Q: How does a binder grip a long helical surface whose hydrophobic side chains lie in a narrow stripe among charged and polar ones? The target is heat shock factor binding protein 1 from Meloidogyne, and the binder has 72 residues and two helices.

Target: MVDPNSKETLADTEKDSQDVIASPDSKELENITKMIENVLKETQERFQTASDQIIQRIDAMSSRVDELEKTVLELIEETGTSRENAND

Starting binder: SPSGMTLKEERDDLLQSIDDFHKAFRENKALSAELKAALREYAAGGSKAVKAEVAKLIKKINDSNAFIASLL

Structure prediction before any mutation:
């Protein structure tokens, strides 16, 4: 008992306009899509810039800590050895 | 008088910036996914309610972008 499915389904498919056309007009959809693309592109750029700057700050901080550690160790060694008998 | 931060102040500020960046990144990733899904729904014949949701998500992302810029 098979009904020819083509006889009833034709009435519901795309009468005068596509479903895309029925709700948003195509120019409005294009404008909103471009606006969204621009916003998401700006987001990617801002996160990349912020990430790069944070990484640069981490590297600079690491270098400052290394330099401080080296300076302290050198000062301890040199001050201790230099002053052991420099009392005159 | 120098305008620079001490090393400790720079560390604390950097840690705060990293925490803020991570929170913003997570939130923005979720908002971007919601926005893309909302756009698909709108394109598939969405309602005025879906269009309003798209506008709200765009505003939230713009606010997030401004916050990210302030972290720099």
């Amino acid at each position: 008992m098979v009904d020819p499915n083509s006889k009833e389904t034709l009435a519901d498919t795309e009468k005068d306009s596509q479903d895309v056309i029925a709700s948003p007009d195509s120019k409005e959809l294009e404008n909103i899509t471009k606006m969204i693309e621009n916003v998401l592109k700006e987001t990617q750029e801002r996160f990349q810039t912020a990430s790069d700057q944070i990484i640069q700050r981490i590297d600079a901080m690491s270098s400052r800590v290394d330099e401080l550690e080296k300076t302290v160790l050198e000062l301890i060694e040199e001050t201790g050895t230099s002053r052991e008998n420099a009392n005159d | 008088s120098p305008s620079g931060m001490t090393l400790k102040e720079e560390r604390d500020d950097l840690l705060q910036s990293i925490d803020d960046f991570h929170k913003a990144f997570r939130e923005n990733k979720a908002l971007s996914a919601e926005l893309k899904a909302a756009l698909r729904e709108y394109a598939a014949g969405g309602s005025k309610a879906v269009k309003a949701e798209v506008a709200k998500l765009i505003k939230k992302i713009n606010d997030s972008n401004a916050f990210i810029a302030s972290l720099l």

A: In principle, it covers the stripe while leaving charges paired or in water. All structures and binding effects here are computed, not measured in a laboratory.

Q: In the binder's first helix, Leu7 rests against target Met61 and Arg64, and Asp13 forms a salt bridge with target Arg57. Do L7W and D13H make a better or worse binder?

A: A worse one, by prediction, so the start remains the running best. Trp7 adds target Val65, but the salt bridge disappears, as does binder Ser17's hydrogen bond to the same arginine. Those losses may outweigh the extra packing.

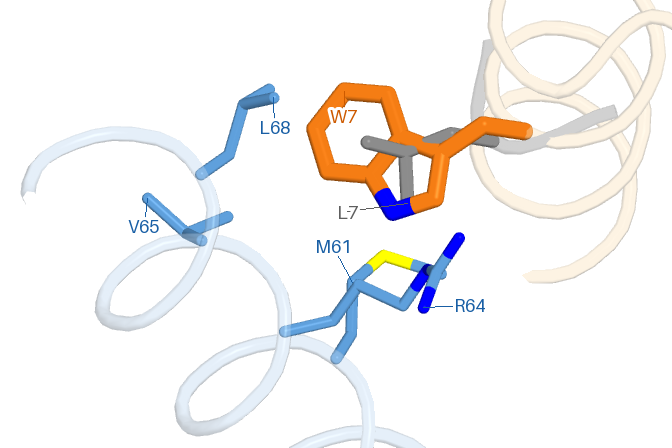
L7W beside target Met61, Arg64 and Val65, with the old side chain gray, the new orange and target residues blue. Throughout, dashed lines are the polar contacts of just the one model drawn; the text goes by what most predictions agree on, which may be fewer bonds.

Q: Binder Glu10 pairs with target Arg64, Leu14 meets target Arg57 and Ile58, and second-helix Ile68 meets target Arg46 and Phe47. Would you expect E10H, L14K and I68S to destabilise the complex?

A: Yes, severely, the prediction suggests. No reliable arrangement emerges, perhaps because two hydrophobic contacts and a charge pair are sacrificed together.

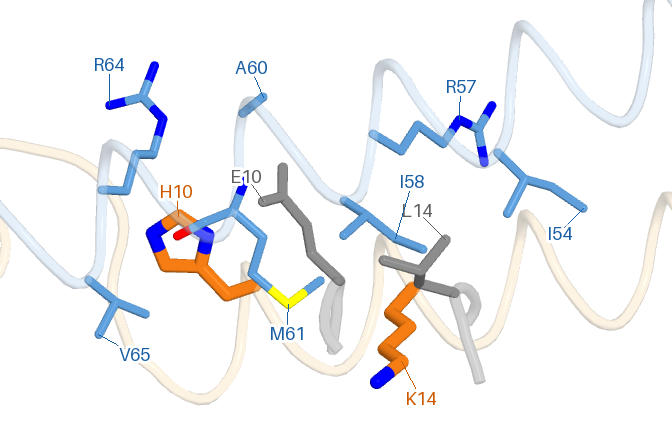
E10H and L14K near target Arg57, Ile58 and Arg64.

Q: In the first helix, Arg11 grazes target Met61 and Phe25 lies against target Phe47. Is R11Y with F25K an upgrade?

A: Yes, a predicted upgrade, and both substitutions carry forward. Tyr11 and Lys25 keep those same partners, so the contacts don't explain the gain.

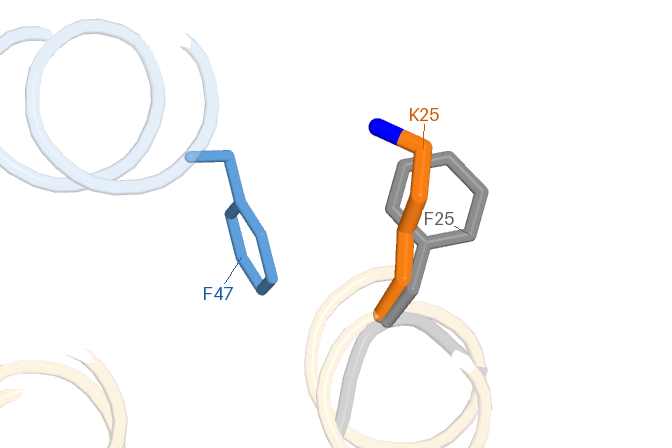
F25K beside target Phe47, with the old binder overlaid on the new pose.

Q: Binder Tyr11 brushes target Met61, and Ala24 sits against target Phe47. What's the effect of Y11R with A24G?

A: Negative, as modelled. Arg11 still brushes its partner, while Gly24 hardly reaches the ring. Glycine removes a methyl group and tends to loosen helices, though losing the tyrosine may also matter.

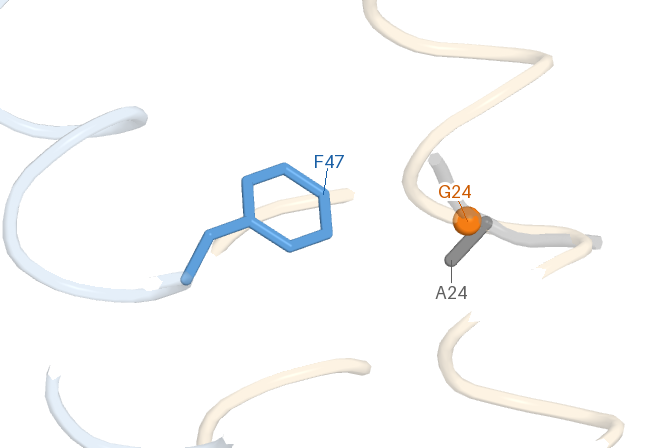
A24G beside target Phe47, with the old binder overlaid on the new pose.

Q: Tyr11 has that faint contact, and first-helix Asn28 touches target Phe47. Do Y11S and N28Y weaken the binder?

A: Yes, predicted binding is far weaker. Ser11 still grazes target Met61. Tyr28 meets target Leu40, Thr43 and Phe47 and hydrogen-bonds to that leucine's backbone, while binder Asn65 gains a hydrogen bond to target Arg46. These added contacts leave the loss unexplained.

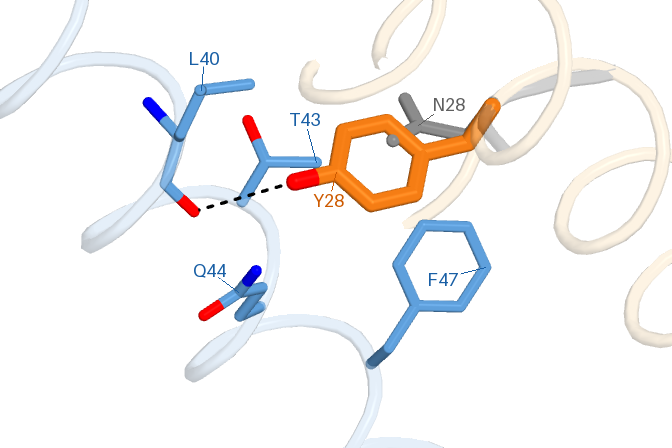
N28Y among target Leu40, Thr43 and Phe47, with the old binder overlaid on the new pose.

Q: Binder Leu7 touches target Met61 and Arg64, and first-helix Phe21 nestles among target Phe47, Ala50, Ser51 and Ile54. Is the candidate with L7E and F21V better, worse or the same?

A: Far worse in the prediction, with no dependable placement. Valine probably underfills the ring's space, and glutamate may contribute to the loss.

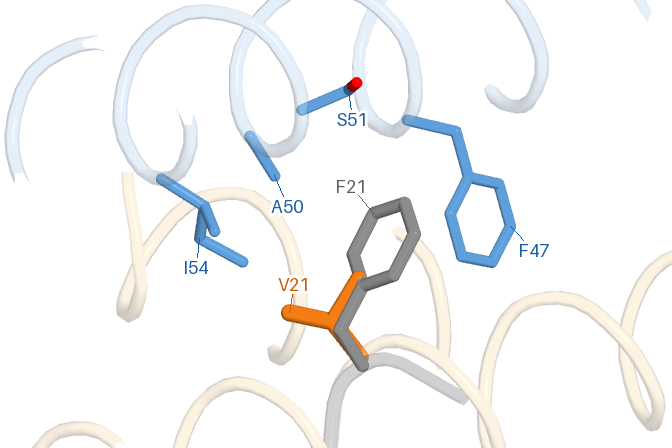
F21V overlaid on the earlier pose, among target Phe47, Ala50, Ser51 and Ile54.

Q: Phe21 occupies that patch, binder Glu10 touches target Met61 and pairs with target Arg64, and first-helix Lys36 meets target Leu40. Do E10T, F21M and K36H make a better or worse binder?

A: A much worse one, computationally. Thr10 keeps both partners, with a hydrogen bond replacing the salt bridge. Met21 loses target Ser51, His36 scarcely reaches target Leu40, and binder Leu39 leaves target Thr33. Several small losses may add up.

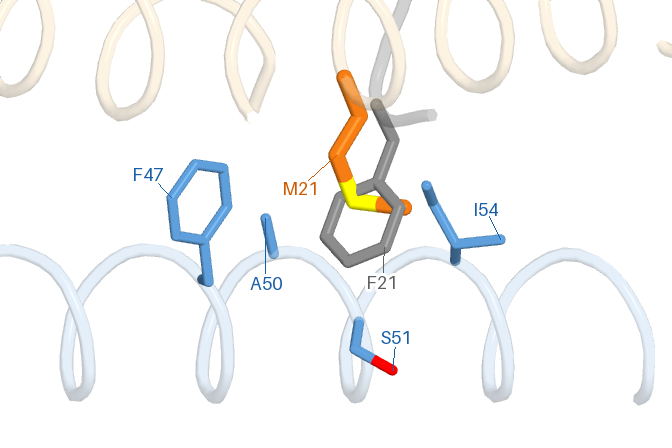
F21M among target Phe47, Ala50, Ser51 and Ile54.

Q: On the second helix, Ile58 contacts target Met35, Ile61 contacts target Val39, and Asn62 skims target Val39 and Glu42. Would I58T, I61K and N62F destabilise the complex?

A: Yes, heavy destabilisation is predicted, without a trustworthy bound structure. Polar and charged replacements for the isoleucines probably suit this hydrophobic stretch poorly.

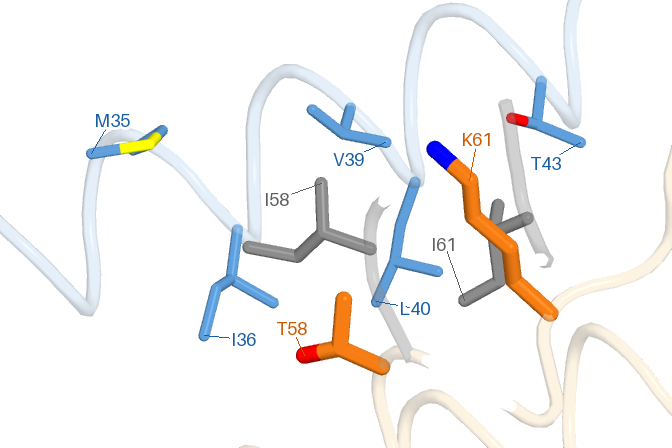
I58T and I61K near target Met35, Ile36 and Val39.

Q: First-helix Leu35 leans on target Ile36, loop residue Gly46 grazes target Ala22 and Pro24, and binder Asn62 skims target Val39 and Glu42. Are L35A, G46S and N62D an upgrade?

A: Yes, a predicted upgrade, and this becomes the running best. None of the new residues holds a steady contact, but the binder shifts. Its Val50 and Glu53 gain target Leu29, and its Leu57 gains target Thr33. Its Lys36 and Leu39 lose target Leu40 and Thr33 respectively, and its Tyr42 loses a hydrogen bond to target Glu28. The benefit may come from reseating the second helix.

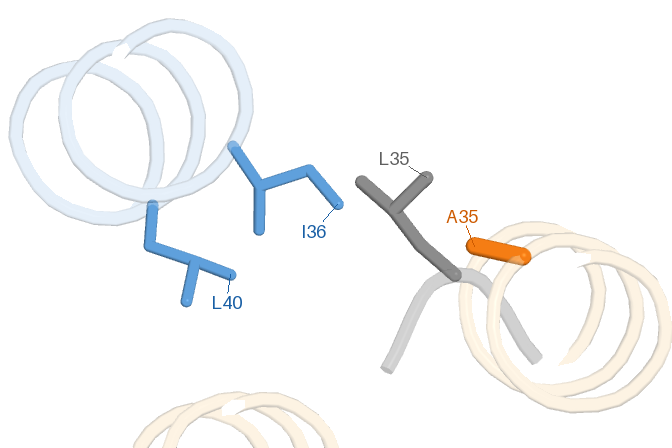
L35A near target Ile36 and Leu40.

Q: Binder Ser17 hydrogen-bonds to target Arg57, Asn28 touches target Phe47, and Leu57 covers target Thr33 and Ile36. What's the effect of S17Q, N28H and L57I?

A: Neutral, as modelled, and ties aren't carried forward. Those contacts persist, Gln17 adds target Ile54 and His28 adds target Thr43, while binder Leu7 loses target Arg64. The replacements seem to do similar jobs.

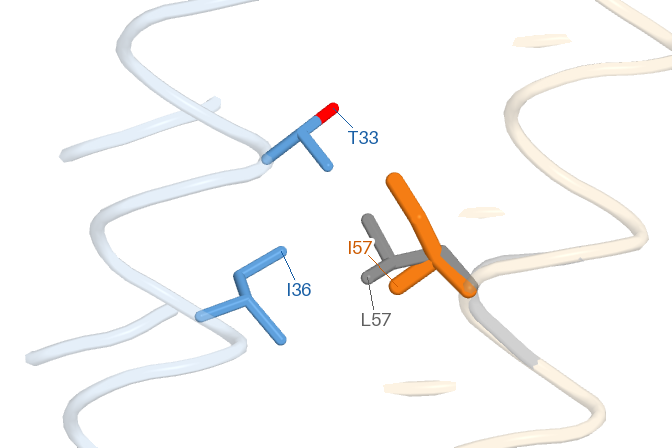
L57I beside target Thr33 and Ile36, with the old binder overlaid on the new pose.

Q: The binder's terminal Ser1 brushes target Arg64. Second-helix Glu53 rests on target Leu29, which binder Val54 only grazes. Do S1G, E53N and V54L weaken binding?

A: Yes, it is expected to be far weaker. Gly1 and Asn53 lack stable contacts, and Leu54 skims target Ile32 and Ile36. The binder moves, gaining first-helix contacts while its Val50 and Leu57 lose their packing, which may be the greater cost.

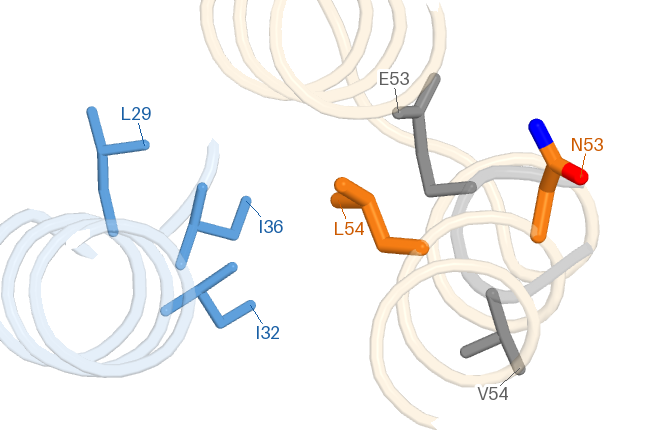
V54L and E53N near target Leu29, Ile32 and Ile36.

Q: Binder Ser46 has no steady partner. On the second helix, Lys60 pairs with target Glu37, and Ser64 touches target Leu40 and hydrogen-bonds to target Gln44. Is the candidate with S46G, K60M and S64F better, worse or the same?

A: About the same, by prediction. Gly46 stays free, Met60 meets target Glu37 and Leu40, and Phe64 covers target Leu40, Thr43 and Gln44. This packing, plus a hydrogen bond from binder Glu53 to target Thr33, may offset the lost polar bonds.

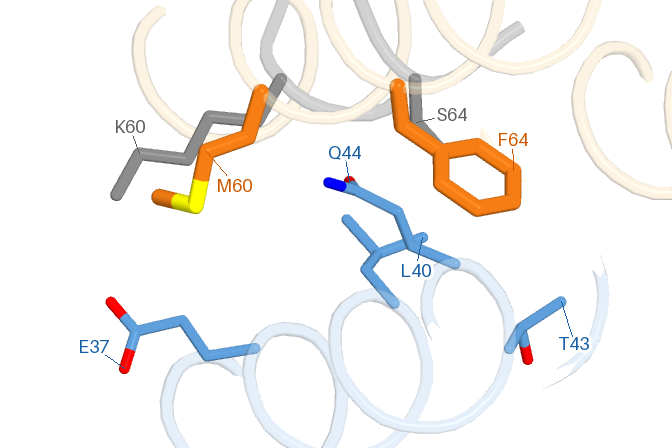
S64F and K60M among target Glu37, Leu40, Thr43 and Gln44.

Q: Binder loop residue Met5 grazes target Arg64, Ser17 bonds to target Arg57, and Asn28 meets target Phe47. Do M5A, S17T and N28D make a better or worse binder?

A: Neither; predicted binding stays comparable. Ala5 loses touch, Thr17 keeps the hydrogen bond and adds target Ile54, and Asp28 keeps its partner. Threonine's hydroxyl plausibly stands in for serine's.

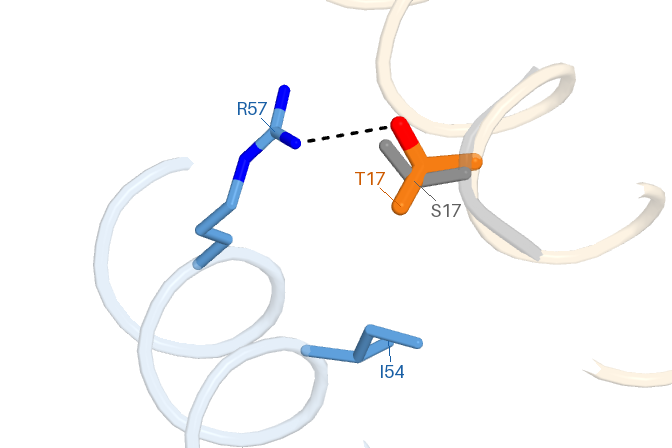
S17T beside target Ile54 and Arg57.

Q: Binder Glu10 now only skims target Arg57, Met61 and Arg64, while Asp13 pairs with target Arg57. Would E10A and D13T destabilise the complex?

A: No, modelled stability stays about the same. Ala10 makes only glancing contacts, Thr13 holds target Arg57 through a backbone hydrogen bond, and binder Ser17 gains target Ile54. The salt bridge appears replaceable when other bonds to that arginine remain.

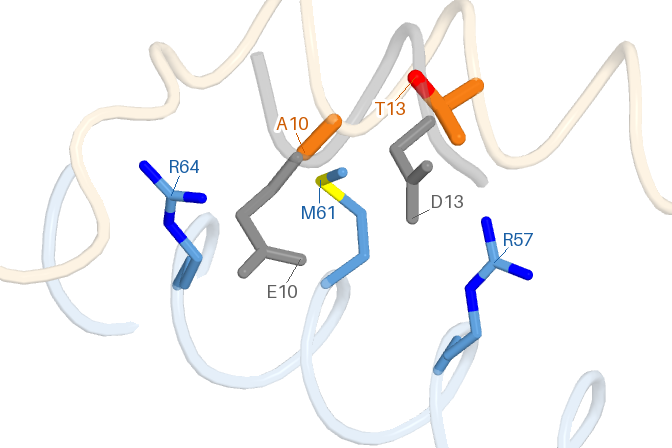
E10A and D13T near target Arg57, Met61 and Arg64.

Q: Binder Leu7 contacts target Met61 and Arg64, and Leu14 contacts target Arg57 and Ile58. Do L7D and L14V make it weaker?

A: Not weaker, just roughly equivalent in the prediction. Asp7 merely brushes target Arg64, and Val14 meets target Arg57 and Met61. Binder neighbours may compensate: Glu10 gains a salt bridge to target Arg57 and contact with target Met61, and Ser17 reaches target Ile54.

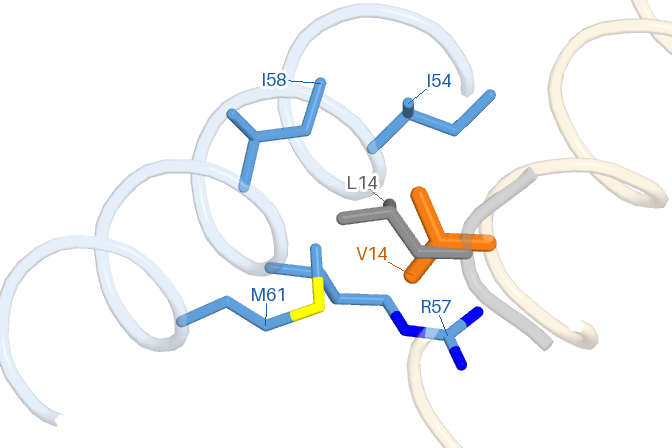
L14V among target Ile54, Arg57, Ile58 and Met61.

Q: On the second helix, Val54 grazes target Leu29 and Phe67 lies against target Gln44. Is V54I with F67W an upgrade?

A: No, a predicted sideways move. Ile54 settles onto target Leu29 and Trp67 adds target Gln48, but binder Ser64 and Leu71 lose packing against target Gln44 and Gln48 respectively. The extra bulk seems only to redistribute contact.

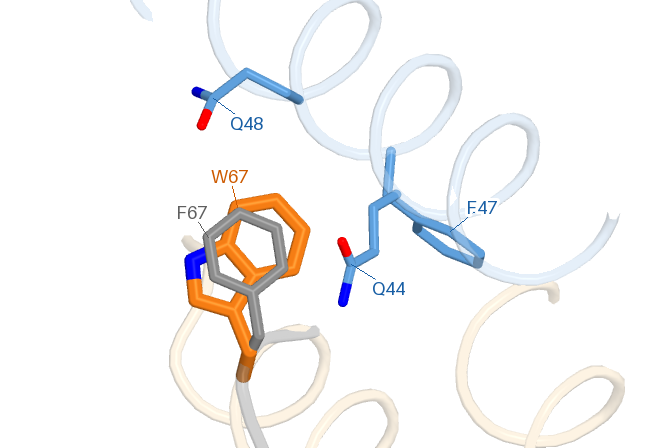
F67W beside target Gln44, Phe47 and Gln48.

Q: Binder Ala24 touches target Phe47, and terminal Leu72 touches target Ile54. What's the effect of A24E with L72F?

A: Neutral, as computed. Glu24 keeps its partner, and Phe72 spans target Ser51, Ile54 and Ile58, with a backbone hydrogen bond to the serine. Extra contact at a chain end may be worth little.

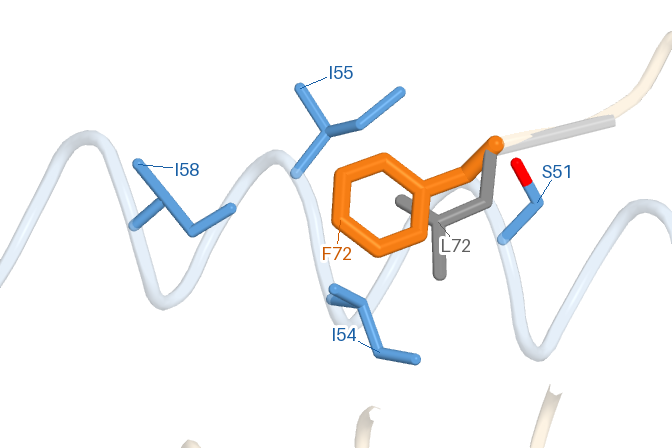
L72F near target Ser51, Ile54 and Ile58, with the old binder overlaid on the new pose.

Q: Binder Phe21 sits among target Phe47, Ala50, Ser51 and Ile54, Ala24 meets target Phe47, and first-helix Leu39 meets target Ile36. Is the candidate with F21E, A24S and L39Y better, worse or the same?

A: Worse, by prediction. Glu21 pairs with target Arg46 but loses target Ala50 and Ser51. Ser24 keeps its contact, Tyr39 hardly reaches its partner, and binder Leu57 leaves target Thr33. Lost packing probably outweighs both the salt bridge and binder Leu72's new backbone hydrogen bond to target Ser51.

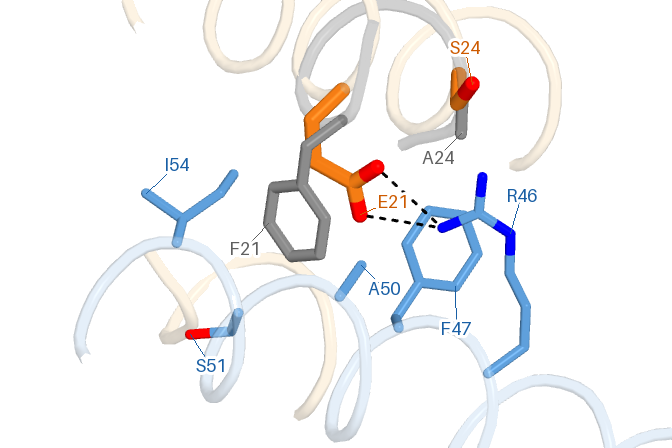
F21E and A24S near target Arg46, Phe47 and Ile54.

Q: Which design is best overall?

A: The one carrying R11Y, F25K, L35A, G46S and N62D, predicted to bind far better than the start, with a confidently modelled interface.

Its sequence: SPSGMTLKEEYDDLLQSIDDFHKAKRENKALSAEAKAALREYAAGSSKAVKAEVAKLIKKIDDSNAFIASLL

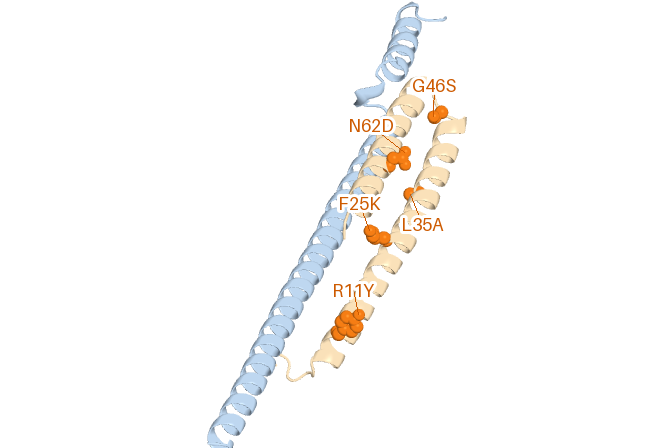
The final complex, with the target pale blue, the binder pale orange and substituted side chains as orange spheres.

Q: What does this target want from a binder?

A: The predictions favor hydrophobic coverage from both helices. On the binder's first, aromatic Phe21 and aliphatic Leu14 and Ile18 cover the target from Phe47 to Ile58, while Asp13 and Ser17 offer polar partners to target Arg57. On its second, Val50, Leu57 and Ile61 cover target Leu29 through Leu40, and binder Ile68 and Leu71 flank target Phe47. Binder positions 13, 17, 60, 64, 67 and 72 accept some variation.

They disfavor replacing binder Phe21 or Tyr11, placing lysine at 14 or 61 or glycine at 24, and dislodging the second helix, though each lesson comes from combined substitutions. How the helices sit seems to matter more than simply adding contacts.